Single replacements in a minibinder against a Myxococcus MEKHLA domain-containing protein

The target was a MEKHLA domain-containing protein from Myxococcus, and the sequence used may represent one domain of it.

Target sequence: MLPLLEVLDASYQRMRRRPLGAGACPSSLEQAPLGERLEWLHTQAPFMLLAQDTQADPVYFYSNATASERFGYSAEEFLVTPARFSAPPEGREERAELIERTYALGFTVGYSGVRVTKTGRLFRIHDVELWVVHDATGILIGLGALVWTAPL

Starting binder, 81 residues: LLPPSASTVALAQFLIKRYLHWLREYKRLKRAGGRATPEEVARAEHYKDKAGRALEAFLARRAQYDFSPTLRVFRAQKRAR

The site on the target combined nonpolar residues from helices (P3, L4, L79 and V80) and strands (F61 and I141) with loops carrying the acidic residues D53 and D135. The starting binder met this surface mainly through its first helix, using A6, S7, A10, L11, F14, R18, H21 and W22. Binder loop residues R62 and Y65 reached the target loop containing D135, T137 and I139.

All structures and outcomes described here were computational predictions, and none was checked by experiment. Each design made one replacement in the parent sequence, meaning the best binder up to that point.

(1) The S7M mutant was predicted to bind the target far less avidly than the parent sequence. Binder S7, in the first helix, had rested against target P3, whereas the methionine variant could not be placed on the target with confidence. Serine is small, and the longer side chain may not have fitted where the helix approached the target. S7 was retained.

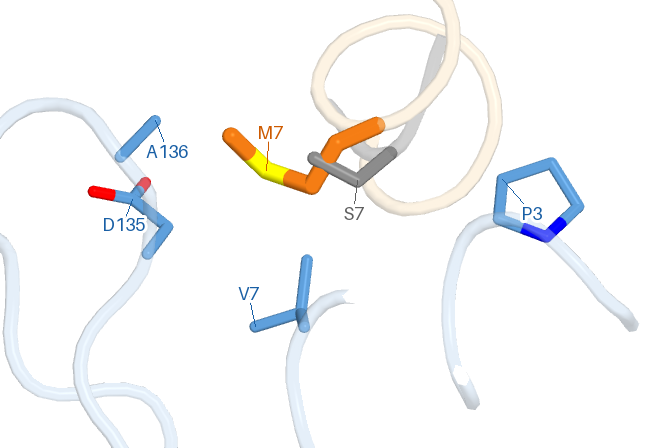
The S7M replacement, with the old side chain in gray, the new one in orange and target residues P3, V7, D135 and A136 in blue. The close-ups each come from a single predicted structure, whose polar contacts are dashed; the text follows the consensus of the predictions, so the two can differ.

(2) With the parent sequence as the baseline, Y65I left predicted affinity about unchanged. Binder loop residue Y65 had lain against target T137, and isoleucine made no lasting contact in its place. The aromatic ring therefore seemed to contribute little through that contact. The replacement was not carried forward.

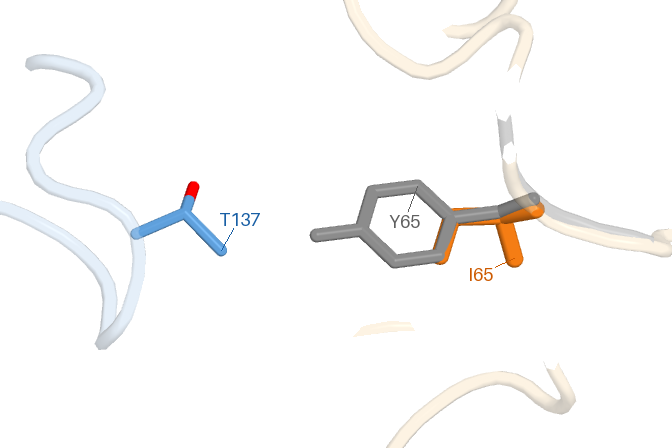
The Y65I replacement beside target T137.

(3) If tested, L59K would be expected to bind about level with the parent sequence. Position 59 lay in the binder's second helix, and neither leucine nor lysine engaged the target steadily. This probably explained why a charged side chain could stand in for a nonpolar one. The parent sequence stayed as it was.

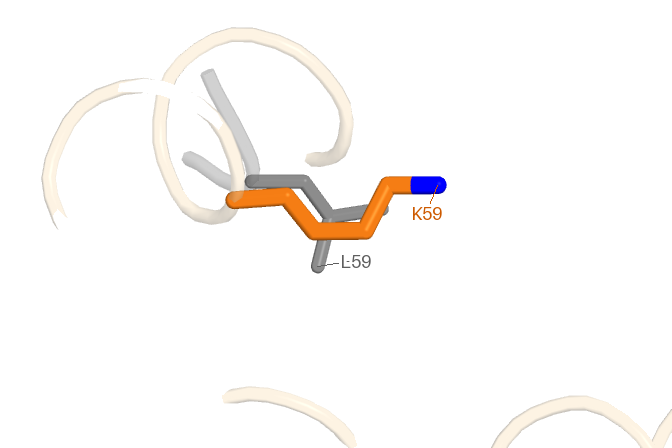
The L59K replacement, with no target residue near enough to be drawn.

(4) Carrying Y65S, the binder was modelled to bind much like the parent sequence. Serine, like isoleucine, gave up the tyrosine's contact with target T137. Since both a small polar residue and a branched nonpolar one were tolerated, this loop position appeared to make few demands on size or chemistry. Y65 was kept.

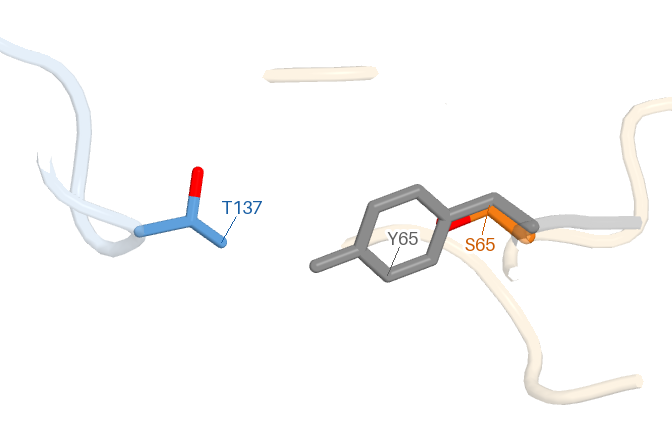
The Y65S replacement beside target T137.

(5) The computed affinity of the S7W variant, set against the parent sequence, came out far behind. In place of the arrangement in which binder S7 touched target P3, there was no reliable binding orientation. Tryptophan is bulky and rigid whereas methionine is flexible, so their shared outcome suggested a shortage of room rather than a mismatch of one particular shape. The replacement was dropped.

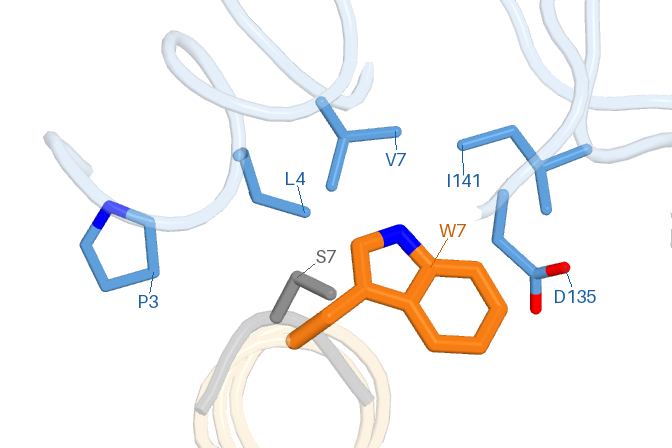
The S7W replacement with target P3, L4, V7, D135 and I141.

(6) The R18G mutant was expected to bind far less avidly than the parent sequence. Binder R18, in the first helix, had formed a salt bridge with target D53, lain against V59 and hydrogen bonded to the backbone of L79. With glycine, the binder's position on the target became uncertain. Glycine offers neither arginine's aliphatic stem nor its charged, hydrogen-bonding tip, and it also tends to destabilize helices. Any of these effects could have contributed, and R18 was retained.

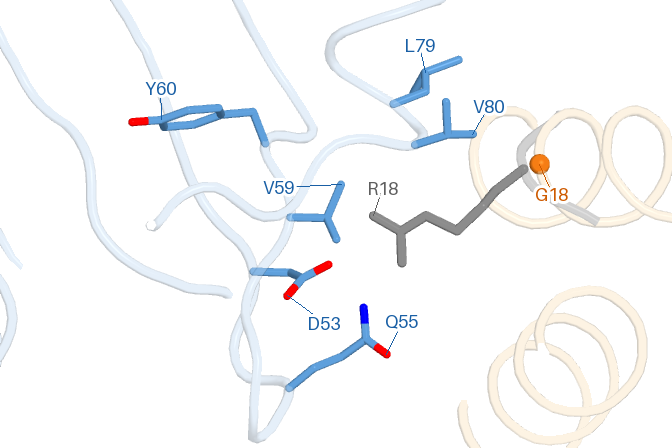
The R18G variant laid onto the earlier design's pose, with target D53, Q55, V59, Y60, L79 and V80.

(7) Relative to the parent sequence, L11Q sharply lowered predicted affinity. Binder L11, in the first helix, had nestled among target L4, F61 and I141, and the glutamine variant yielded no dependable model of the complex. Glutamine is close to leucine in size, but its amide needs hydrogen-bond partners that these nonpolar side chains cannot supply. The cost of burying a polar group was the likely cause, and L11 was kept.

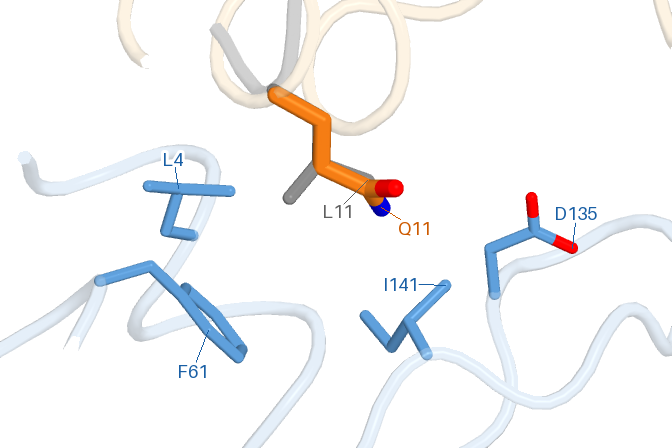
The L11Q variant laid onto the earlier design's pose, with target L4, F61, D135 and I141.

(8) In a binding test, S5P would be expected to come out ahead of the parent sequence. Binder S5, in the loop leading into the first helix, had made no stable contact, whereas proline settled against target A136. Binder R18 also gained packing against target L79. The nonpolar ring plausibly suited the small alanine surface, and its restricted backbone may have steadied the start of the helix. S5P was carried forward into the parent sequence.

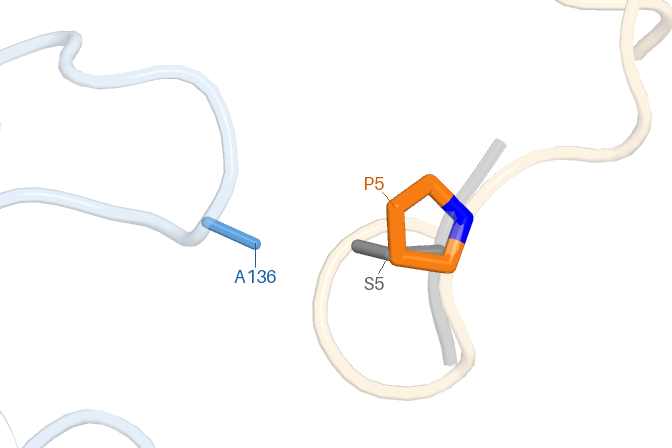
The S5P replacement beside target A136.

(9) Carrying L15H, the binder was predicted to bind better than the parent sequence. Neither leucine nor histidine at this first-helix position held a steady contact with the target, but the neighboring residues rearranged. Binder F14 exchanged its contact with target Y60 for one with D53, binder K17 came to rest on target L79, and binder R18 lost its salt bridge with D53. These mixed changes did not clearly explain the gain. L15H joined S5P in the parent sequence.

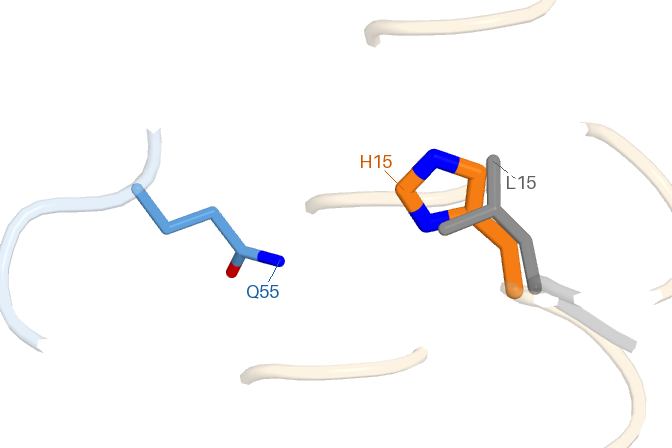
The L15H replacement with target Q55.

(10) The modelled affinity of the A10W variant fell far behind that of the parent sequence. Binder A10, in the first helix, had touched target L4, and tryptophan spread across M1, P3 and L4. The salt bridge between binder R18 and target D53 returned, while binder R61 lost the contact it had by then formed with target I139. Wider coverage did not help, possibly because the large ring disturbed the close seating that alanine allowed. A10 was retained.

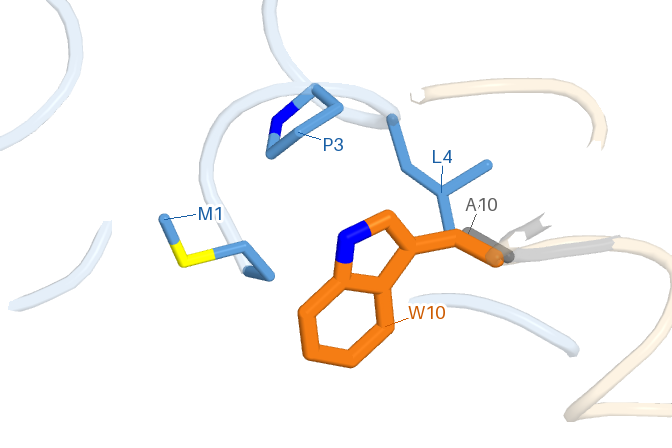
The A10W replacement with target M1, P3 and L4.

(11) The S7N mutant was predicted to bind far more weakly than the parent sequence. Asparagine kept the serine's contact with target P3 and also reached V7, and binder R18 regained its salt bridge with target D53. However, binder P5 and R61 parted from target A136 and I139, respectively. Even a modestly larger polar residue thus seemed to ease the binder away from that target loop, consistent with the crowding inferred for methionine and tryptophan. The replacement was dropped.

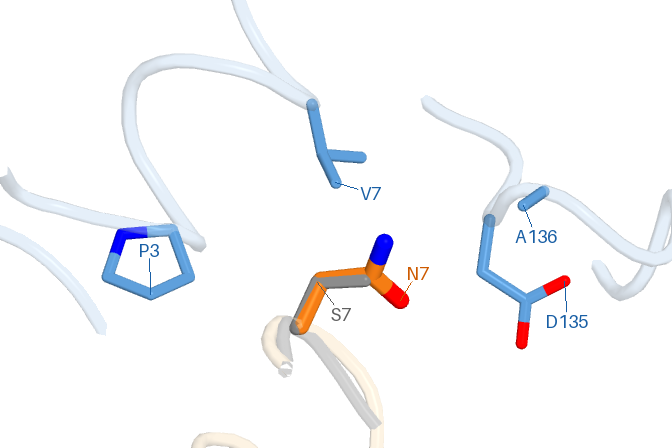
The S7N replacement with target P3, V7, D135 and A136.

(12) With the parent sequence as the baseline, F14V raised computed affinity for the target. Binder F14, in the first helix, had contacted target D53, V59, F61 and L79, of which valine kept F61 and L79. One turn along the helix, binder R18 stopped packing against target L79, but recovered its salt bridge with D53 and gained hydrogen bonds to the backbones of V59 and Y60. The smaller side chain probably preserved useful nonpolar contact while leaving the acidic loop to arginine, a better chemical partner for it than a phenyl ring. The parent sequence became S5P/F14V/L15H.

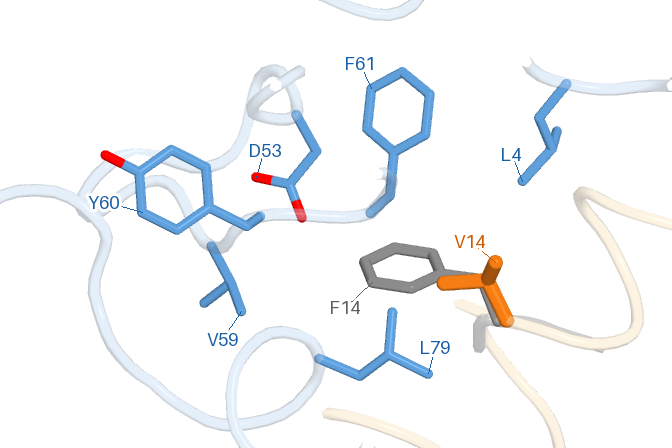
The F14V replacement with target L4, D53, V59, Y60, F61 and L79.

(13) If tested, R18E would be expected to fall far behind the parent sequence in binding. Binder R18 had paired with target D53, leaned on V59 and hydrogen bonded to the backbones of V59, Y60 and L79. The variant docked differently, with glutamate against target P3 and hydrogen bonded to the backbone of L4. A carboxylate would repel D53 and could not donate hydrogen bonds to backbone carbonyls, which likely disfavored the original orientation. As with glycine, arginine's polar interactions were forfeited, and R18 was kept.

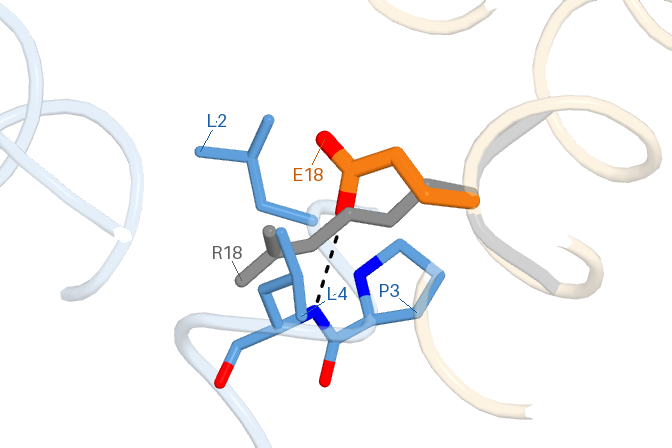
The R18E replacement, with the old binder laid onto the new pose near target L2, P3 and L4.

(14) Carrying R61S, the binder was modelled to bind about as well as the parent sequence. Binder R61, in the second helix, had rested on target I139, which the shorter serine only grazed. That contact appeared dispensable, so its loss alone was unlikely to account for the large predicted declines with A10W and S7N. The replacement was not adopted.

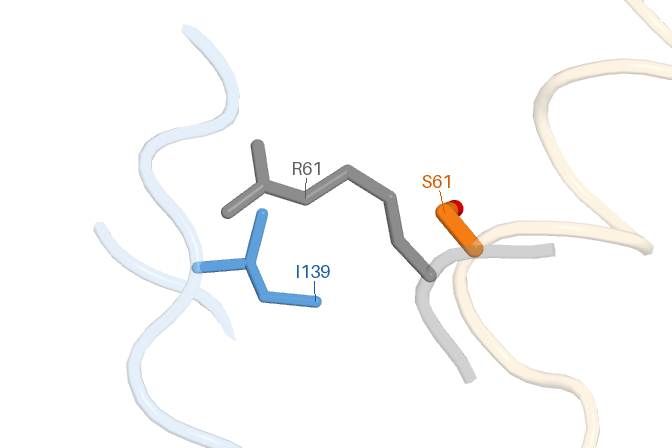
The R61S replacement beside target I139.

(15) The predicted affinity of the K50L variant, set against the parent sequence, came out about even. Binder K50, in the second helix, had formed a hydrogen bond with target Q55. Leucine, whose side chain cannot form one, merely brushed that residue. The bond seemed to add little, perhaps because water could satisfy the glutamine equally well. K50 was retained.

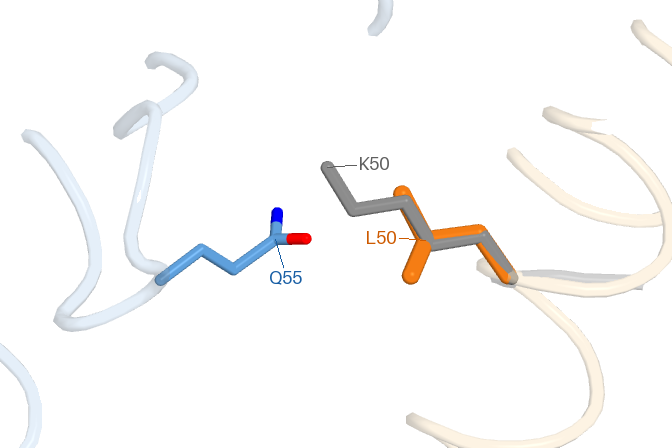
The K50L replacement beside target Q55.

(16) The K50R mutant was expected to bind the target much as the parent sequence did. Arginine preserved both the lysine's positive charge and its hydrogen bond to target Q55. Taken with K50L, this suggested that neither keeping nor removing the bond mattered much. The parent sequence was unchanged.

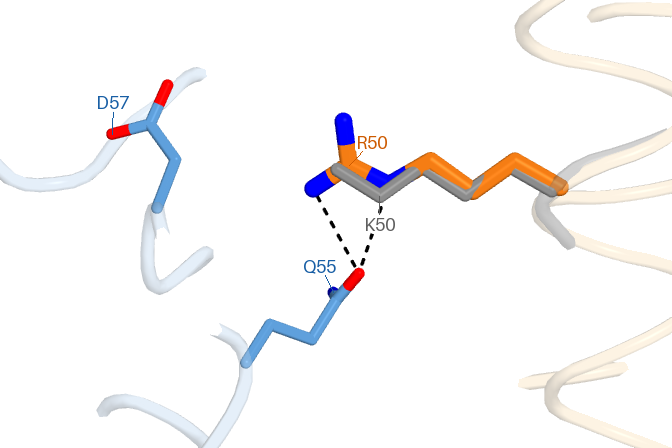
The K50R replacement with target Q55 and D57.

The best design overall was S5P/F14V/L15H. It was predicted to bind far better than the starting binder, and its interface was modelled with confidence.

Final binder: LLPPPASTVALAQVHIKRYLHWLREYKRLKRAGGRATPEEVARAEHYKDKAGRALEAFLARRAQYDFSPTLRVFRAQKRAR

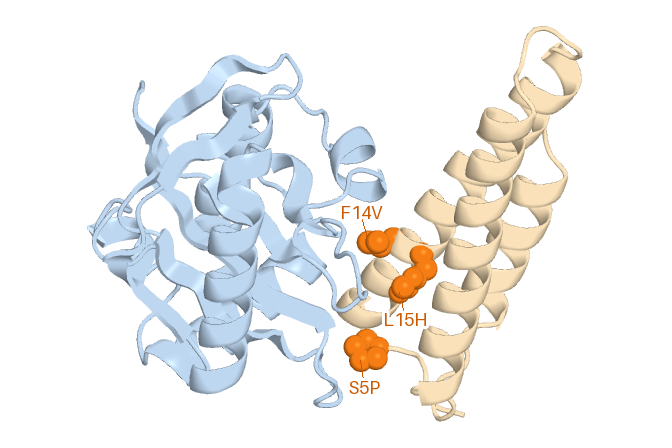
The whole final complex, with the target in pale blue, the binder in pale orange and the S5P/F14V/L15H side chains as orange spheres.

Taken together, the predictions favored an interface carried by the binder's first helix. They called for a nonpolar side chain such as leucine at binder position 11, facing target L4, F61 and I141, and for arginine at position 18, where it could reach target D53 and the nearby backbone. Between these, valine was preferred to phenylalanine at binder position 14, apparently because it covered target F61 and L79 while leaving room for the arginine. Small residues, serine at binder position 7 and alanine at 10, were favored opposite target P3 and L4. Proline at binder position 5, against target A136, was beneficial, as was histidine at 15 for reasons the contacts left unclear.

Binder positions 50, 59, 61 and 65 tolerated the replacements tried, while the contacting residues A6, K17, H21, W22 and R62 were never varied. The predictions argued against enlarging binder residue 7, adding a bulky ring at 10, placing a polar amide at 11, and removing the side chain or reversing the charge at 18. They also cautioned against judging a design by any one contact, since the salt bridge to target D53 disappeared in an improved design and returned in much poorer ones.